# A minibinder along a strand of D-tyrosyl-tRNA(Tyr) deacylase

The starting design, an 80-residue minibinder, lay against D-tyrosyl-tRNA(Tyr) deacylase from an unclassified Flavobacteriales bacterium. All structures and binding changes described here were computed, and none was checked by measurement.

Target sequence: MKTVIQRVLNSSVSIDTKNQRSIGYGLVLFVGFCKDDFEDDLNWTINKILKMRIFYSNDPSKPLCITETKAEILVISQFTLLASLKKGKKPSWHKAANTEAAKILYNKFINKLSSDYDEKKIQRGYFGEKMNVHLNNDGPFTILLDSKVKS

Starting binder: SSPELEEALARLLAAKEEAEANGNDPESVQKLQLAAAEVLLVKAEQENDDEENEREMSIDVGGQTYTVIVIRAPSRRRRR

Co-folded model of the target and the binder:
């Protein structure tokens, strides 16, 4: 799986003017699933997200991981992430999970993340919908996690 | 030089020019960040992956600096 991580001062996702989900300070995760993604791909990705020292208190020499903060997480499924990060040399279905498989993996990912972090601090996008995403970037820097390996 | 890397570098340069031309609008900056991530990913895929690898790039465009980091998982060991 591939995950694009953006640290934000706040963020929101909506599908119309009445349906919106939001977070304050924290991370937006754009997740893209491959058809051969296993539980180990989800576990490695979640472990990296929870252990990366990318948050700061008043002491910039002592970065924090998210579990040492009150930060929130917004999880958005983005099928096009794999296409935009890879050449179109092969059909995207050879790497990208189909909609049904991606939905299952998305739900498993969020359930595992909620268990390992805090369910009350996690928001999810609207799977399969055309979403409007607003990000107030903190930083601005982007982290990409790639759980796939050679062989 | 790898043809994959050369193509990724060309897309990065094109995305940088687009962001400059568009005054660093959010859509162009996102394309720039993803193009930079692609370059780093191609480089990471060319290494021996017995260990986790991390690559970083900083890109200056329109008076702003954008930092992109790619972290790739190590190879899984086969079961017996």
């Amino acid at each position: 799986m591939k995950t694009v991580i953006q640290r934000v001062l706040n963020s929101s996702v909506s599908i119309d003017t009445k349906n919106q989900r939001s977070i304050g300070y924290g991370l937006v995760l754009f997740v893209g699933f491959c058809k051969d993604d296993f539980e180990d791909d989800l576990n490695w990705t979640i472990n990296k997200i929870l252990k990366m020292r990318i948050f700061y208190s008043n002491d910039p020499s002592k970065p924090l991981c998210i579990t040492e903060t009150k930060a929130e997480i917004l999880v958005i499924s983005q099928f096009t992430l794999l296409a935009s990060l890879k050449k179109g040399k092969k059909p995207s279905w050879h790497k990208a999970a189909n909609t049904e498989a991606a939905k299952i993996l998305y739900n498993k990912f969020i359930n595992k993340l909620s268990s390992d972090y805090d369910e009350k601090k996690i928001q999810r996008g609207y799977f399969g919908e055309k979403m409007n995403v607003h990000l107030n970037n903190d930083g601005p820097f982007t982290i990409l996690l790639d759980s796939k390996v050679k062989s | 030089s790898s043809p994959e890397l050369e193509e990724a570098l060309a897309r990065l340069l094109a995305a940088k020019e687009e962001a400059e031309a568009n005054g660093n609008d959010p859509e162009s900056v996102q394309k720039l960040q993803l193009a930079a991530a692609e370059v780093l990913l191609v480089k990471a895929e060319q290494e021996n992956d017995d260990e986790e690898n991390e690559r970083e790039m900083s890109i200056d465009v329109g008076g702003q600096t954008y930092t992109v980091i790619v972290i790739r998982a190590p190879s899984r060991r086969r079961r017996r």

The binder's second strand paired with the target's strand through backbone hydrogen bonds, running from binder Thr67 to Ala73 and target Thr142 to Asp146. Its second helix lay alongside, placing Leu34, Ala37 and Leu41 against the target. Each variant below altered the incumbent, the best binder up to that point.

## The second helix and its neighboring strand

The first variant combined Ala37Leu, Leu41His and Asp49Ser. Ala37 had rested on target Leu144, Leu41 had leaned on target Lys2 and Asp146, and Asp49 had grazed target Lys150. Predicted binding was much weaker, with no reliable placement of the binder. Leucine may have crowded a space sized for alanine, or histidine may have replaced Leu41's nonpolar surface poorly.

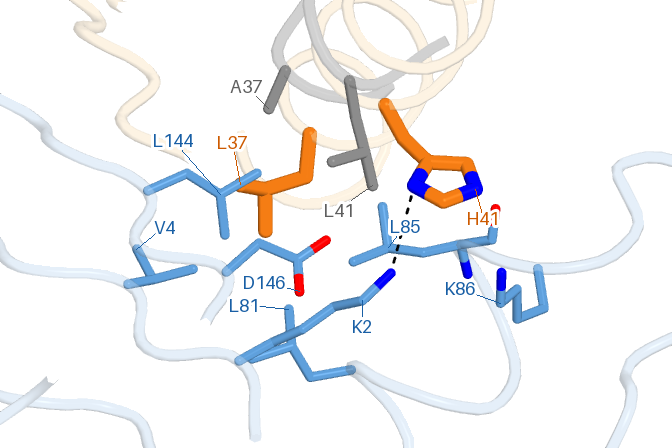
Leu41His and Ala37Leu near target Lys2, Leu144 and Asp146, with old side chains gray, new ones orange and target residues blue. Throughout, dashed lines are the polar contacts of just the one model drawn; a bond that most other predictions lack is treated as absent in the text.

Next came Leu34Asp, Leu41Lys and Glu45Tyr. Besides Leu41's contacts, these involved Leu34's packing on target Val4 and Leu85, and Glu45's salt bridge to target Lys86 and backbone hydrogen bond to target Lys150. The variant fell far behind in the prediction and had no convincing pose. Putting charges in place of two interface leucines was a plausible cause, since burying a charge is costly.

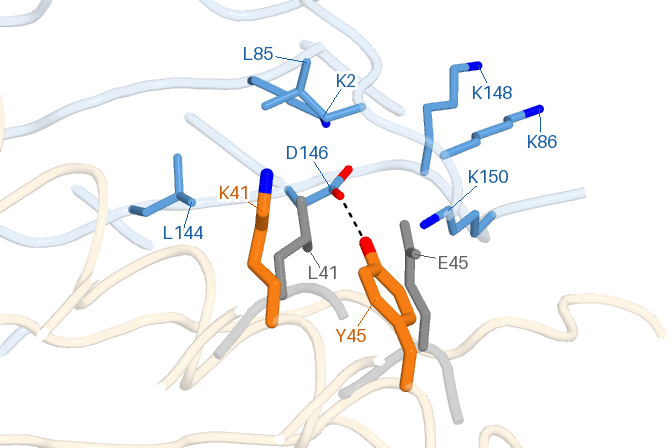
Leu41Lys and Glu45Tyr with target Lys2, Lys86, Asp146 and Lys150.

Glu4Ser was paired with Ile69Thr. Glu4 had only brushed target Lys89, while Ile69 had packed on target Phe141 and made backbone bonds to target Thr142 and Leu144. Predicted binding weakened sharply, leaving the arrangement uncertain. Threonine suits strands, but may have been too small and polar here.

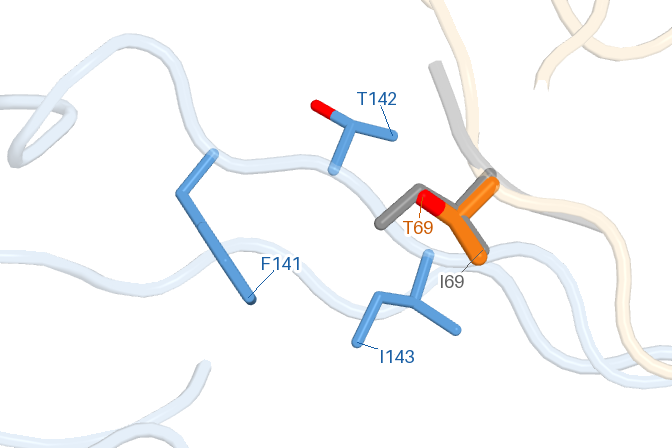
Ile69Thr beside target Phe141, Thr142 and Ile143.

Another variant carried Glu38Asp and Arg72Asp. Glu38 had skimmed target Leu85 and Lys86; Arg72 had formed a salt bridge with target Asp146 and a hydrogen bond to the backbone of target Lys148. It came out far behind in the prediction, without a dependable pose. Turning an attractive charge pair into two neighboring acids was the likeliest problem.

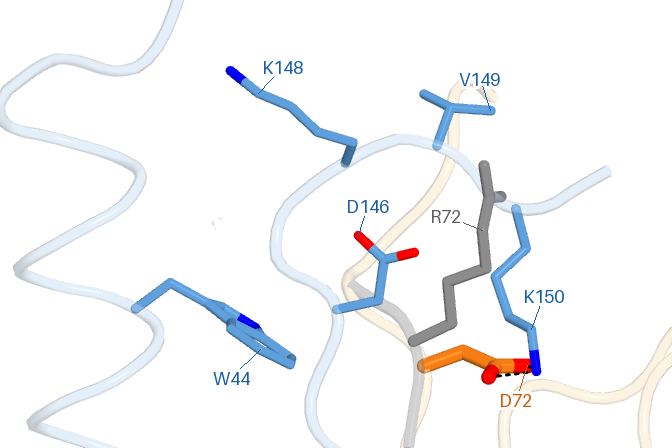
Arg72Asp near target Asp146 and Lys148.

## The rim of the interface

Glu7Ala, Glu45Asp and Tyr66Asn arrived together. Glu7 had grazed target Lys89, Tyr66 had rested on target Pro140, and Glu45, despite its favorable contacts, had sat near the like charge of target Asp146. Predicted binding was stronger, and this became the incumbent.

Ala7 and Asp45 held no consistent contact, and Asn66 only brushed Pro140. Binder Leu41 gained packing on target Leu144 and binder Gln64 on Pro140, while Arg72 lost its bond to target Lys148. The shorter Asp45 may have eased repulsion, but no substitution could be credited alone.

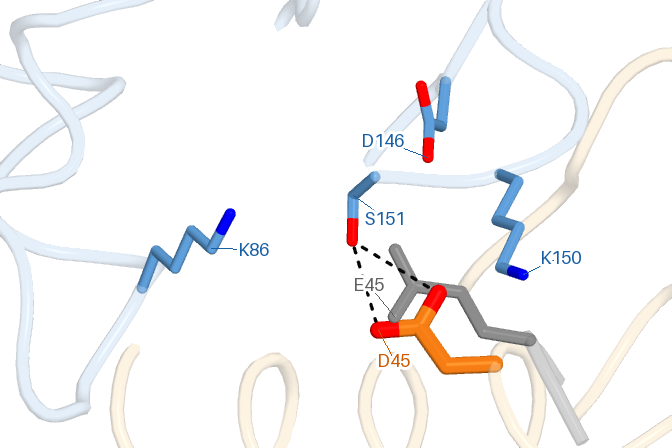
Glu45Asp with target Lys86, Asp146 and Lys150.

Glu52Val and Arg76Ala altered binder loop positions. Glu52 had made a hydrogen bond to target Trp44 and a salt bridge with target Lys48, and Arg76 had lain against target Phe38. The variant came out behind in the prediction. Neither replacement kept a steady contact, although binder Arg77 now reached target Asp40, Asp41 and Trp44. That gain apparently did not make up for losing the two longer, charged side chains.

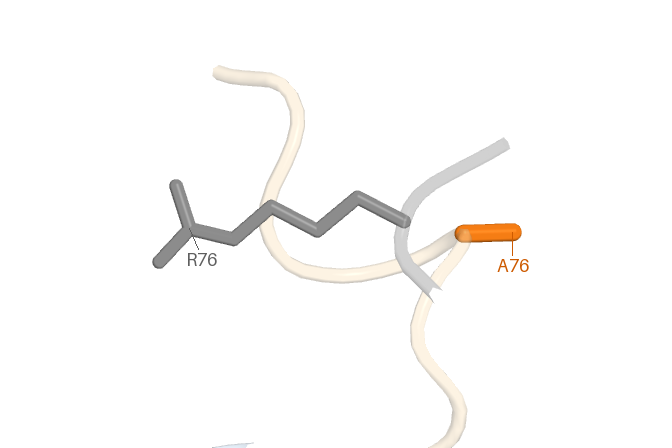
Arg76Ala, with the earlier binder overlaid on the new pose and no target residue near enough to draw.

## Where helix and strand meet the target

Gln33Lys was tried with Glu38Asp. Gln33 had packed against and hydrogen-bonded to target Thr142, while Glu38 had lightly touched target Leu85 and Lys87. This pair came out ahead in the prediction and was carried forward.

The binder shifted: Lys33 kept the hydrogen bond, Asp38 grazed Leu85, and binder Thr67 and Ile69 lost their packing on target Phe141. These contacts did not explain the gain. Still, Asp38 was tolerated here, which pointed toward Arg72Asp as the earlier liability.

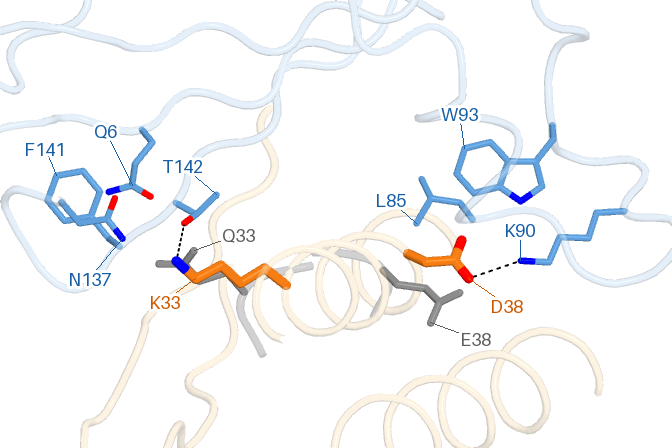
Gln33Lys and Glu38Asp with target Leu85, Phe141 and Thr142.

Asp38Ser and Leu41Arg followed. Asp38 had little contact beyond grazing target Leu85, but Leu41 had nestled among target Lys2, Trp93, Leu144 and Asp146. Predicted binding dropped steeply, and no trustworthy pose emerged. Arginine might seem a good partner for Asp146, but it probably fitted poorly beside the hydrophobic residues and positive Lys2.

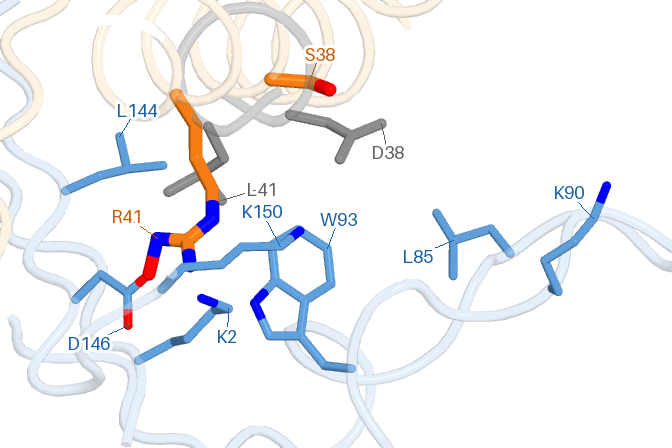
Leu41Arg and Asp38Ser near target Lys2, Leu85, Trp93, Leu144 and Asp146.

Along the pairing strand and just beyond it came Thr67Tyr, Ile69Leu and Pro74Val. Thr67 had made backbone bonds to target Pro140 and Thr142; Ile69 had bonded to target Thr142 and Leu144 and packed on Ile143; Pro74 had skimmed target Trp44 and Val149. The prediction put this variant far behind, with its placement unresolved. Since threonine had also fared badly at 69, isoleucine's combination of branching and hydrophobicity may have mattered, though neither change was tested alone.

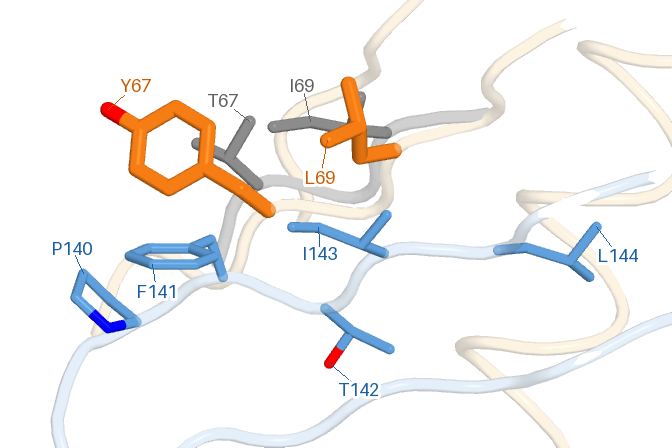
Ile69Leu and Thr67Tyr, overlaid on the earlier pose beside target Pro140 through Leu144.

## The first helix and the periphery

Ala21Arg and Arg80Gln changed residues with no persistent target contact. Predicted binding was stronger, making this the new incumbent. Neither replacement engaged the target, although binder Asp38 now packed on target Leu85. The contacts offered no clear explanation.

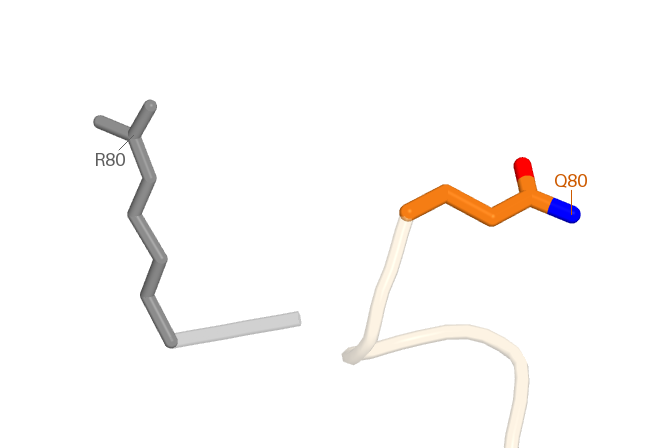
Arg80Gln, with the earlier binder overlaid on the new pose and no target residue in range.

Glu4Ala and Ser58Asp were also peripheral: Glu4 had brushed target Lys90, and Ser58, on the binder's first strand, had made no lasting contact. Predicted binding was far weaker, and the pose became unreliable. Aspartate generally suits strands poorly, so the fold may have suffered, but this was also the second poor variant lacking Glu4.

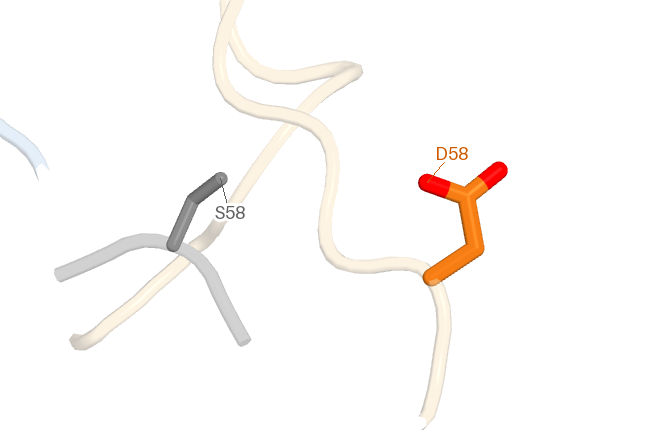
Ser58Asp overlaid on the earlier pose, with no target residue close enough to show.

## The surface around target Leu144 and Asp146

Leu41Arg returned alongside Arg11Tyr. Arg11 had leaned on target Lys87, and Leu41 on target Lys2, Leu144 and Asp146. The variant landed far behind in the prediction, lacking a credible pose. Two poor results with different partners strengthened the suspicion against Arg41.

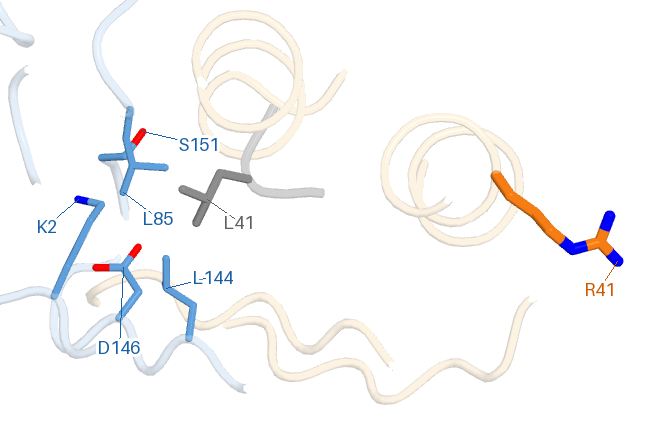
Leu41Arg overlaid on the earlier pose near target Lys2, Leu144 and Asp146.

Ala37Leu was then combined with Asp45Phe. The old residues had only lightly touched target Leu144 and Lys150, respectively. Predicted binding fell heavily, with no well-defined complex. Both Leu37 and an aromatic at 45 had appeared in poor variants before, suggesting that a light contact need not mean room for a larger side chain.

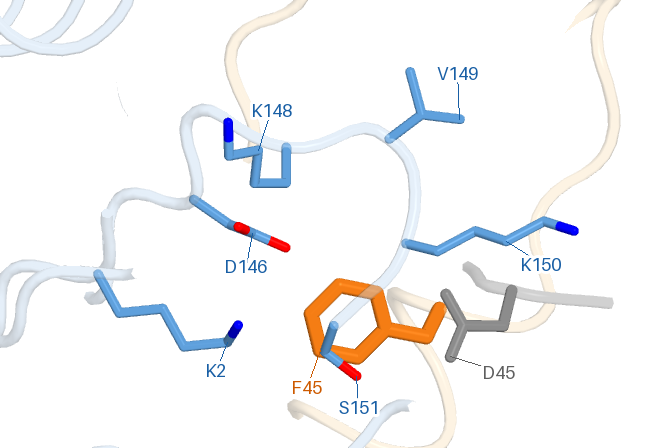
Asp45Phe overlaid on the earlier pose near target Asp146, Lys148 and Lys150.

A further variant joined Leu41Tyr, Arg72Asn and Arg78Asn. Leu41 had packed on target Lys2, Leu144 and Asp146. Arg72 had paired with Asp146 and rested on target Val149, while Arg78 had paired with target Asp41, close to positive Lys148. Predicted binding was much weaker, and the binder could not be placed reliably. Losing two salt bridges, fitting a bulky ring at 41, or both could have been responsible.

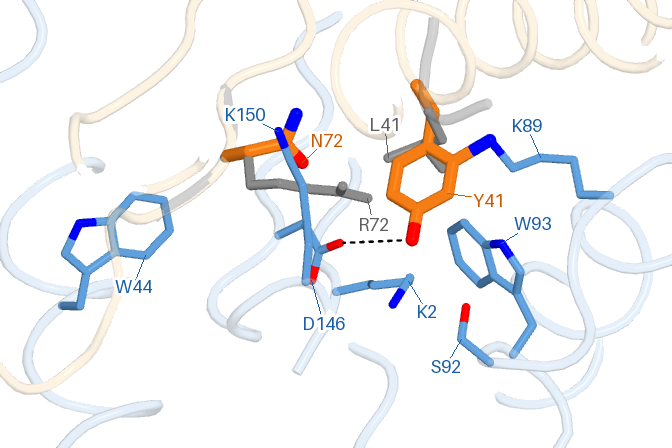
Leu41Tyr and Arg72Asn with target Lys2, Trp93 and Asp146.

## The ends of the second helix and the outlying positions

Gln30Met came with Gln46Glu and Glu51Asp. Gln30 had grazed target Phe30, and the other two had no regular target contact. The variant came out ahead in the prediction and took over as incumbent.

Met30 packed on Phe30, while Glu46 and Asp51 stayed uninvolved. Binder Asp38 lost its packing on target Leu85, and binder Arg78 no longer sat near target Lys148. Methionine's flexible, nonpolar chain suits an aromatic neighbor, making it a plausible but unisolated contributor.

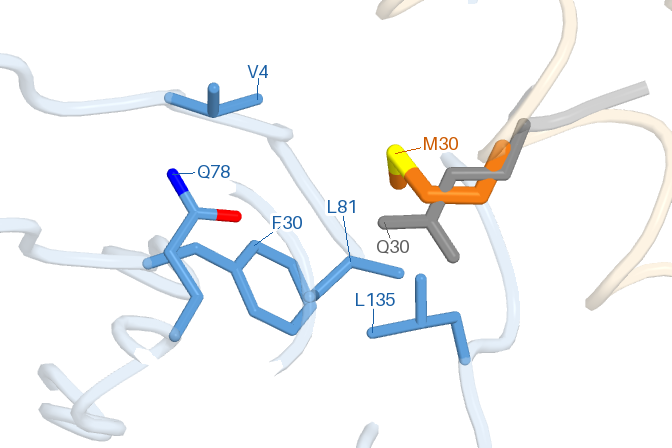
Gln30Met near target Val4, Phe30 and Leu81.

Ala19Val, Arg55Lys and Gln64Val changed three residues that were not then in steady contact with the target. Predicted binding weakened greatly, and no dependable pose was found. Interface contacts could not account for this; an effect on the binder's fold was possible, as valine favors helices less than alanine does.

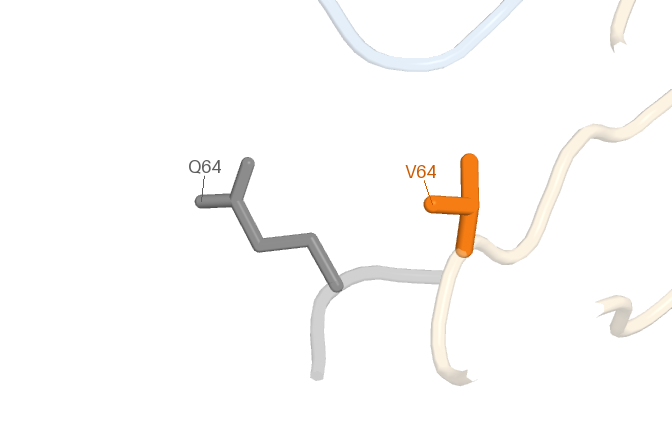
Gln64Val overlaid on the earlier pose, with no target residue near enough to draw.

## What this target wants

The best design overall was the incumbent completed by Gln30Met, Gln46Glu and Glu51Asp. It came out far ahead of the start in the prediction, with a confidently modelled interface.

Final binder: SSPELEAALARLLAAKEEAERNGNDPESVMKLKLAAADVLLVKADEENDDDENEREMSIDVGGQTNTVIVIRAPSRRRRQ

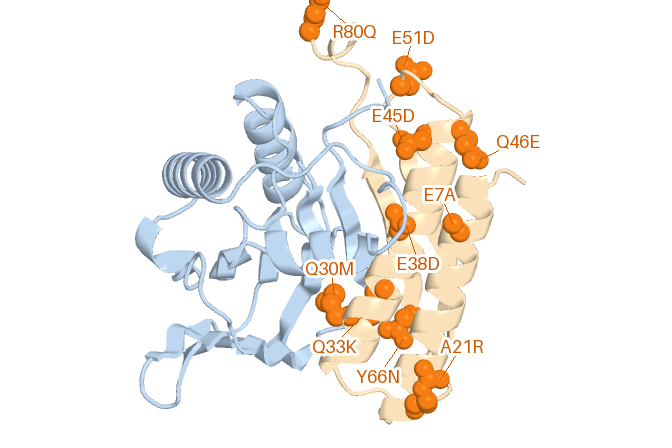
The whole final complex, with the target pale blue, the binder pale orange and side chains differing from the start as orange spheres.

The predictions favored a binder strand paired with target Pro140 through Asp146, with branched hydrophobic side chains: Ile69 on target Ile143, Val70 on Leu144, and Ile71 on Trp44 and Leu145. Beside it, they favored a largely nonpolar helix face, with Met30 on target Phe30, Leu34 on Leu81 and Leu85, small Ala37 on Leu144, and Leu41 among Lys2, Trp93, Leu144 and Asp146.

Polar contacts framed this core. Binder Lys33 and Asp38 hydrogen-bonded to target Thr142 and Ser92. Salt bridges joined binder Arg72 to target Asp146, binder Glu52 to target Lys48, and binder Arg76 and Arg79 to target Asp41.

Because substitutions came in groups, the cautions remained inferences. The predictions argued against charged or aromatic residues at 41, leucine at 37, aromatics at 45, an acid at 34, and giving up Ile69 or Arg72. They also favored care at positions with little target contact, where changes could accompany a large predicted loss.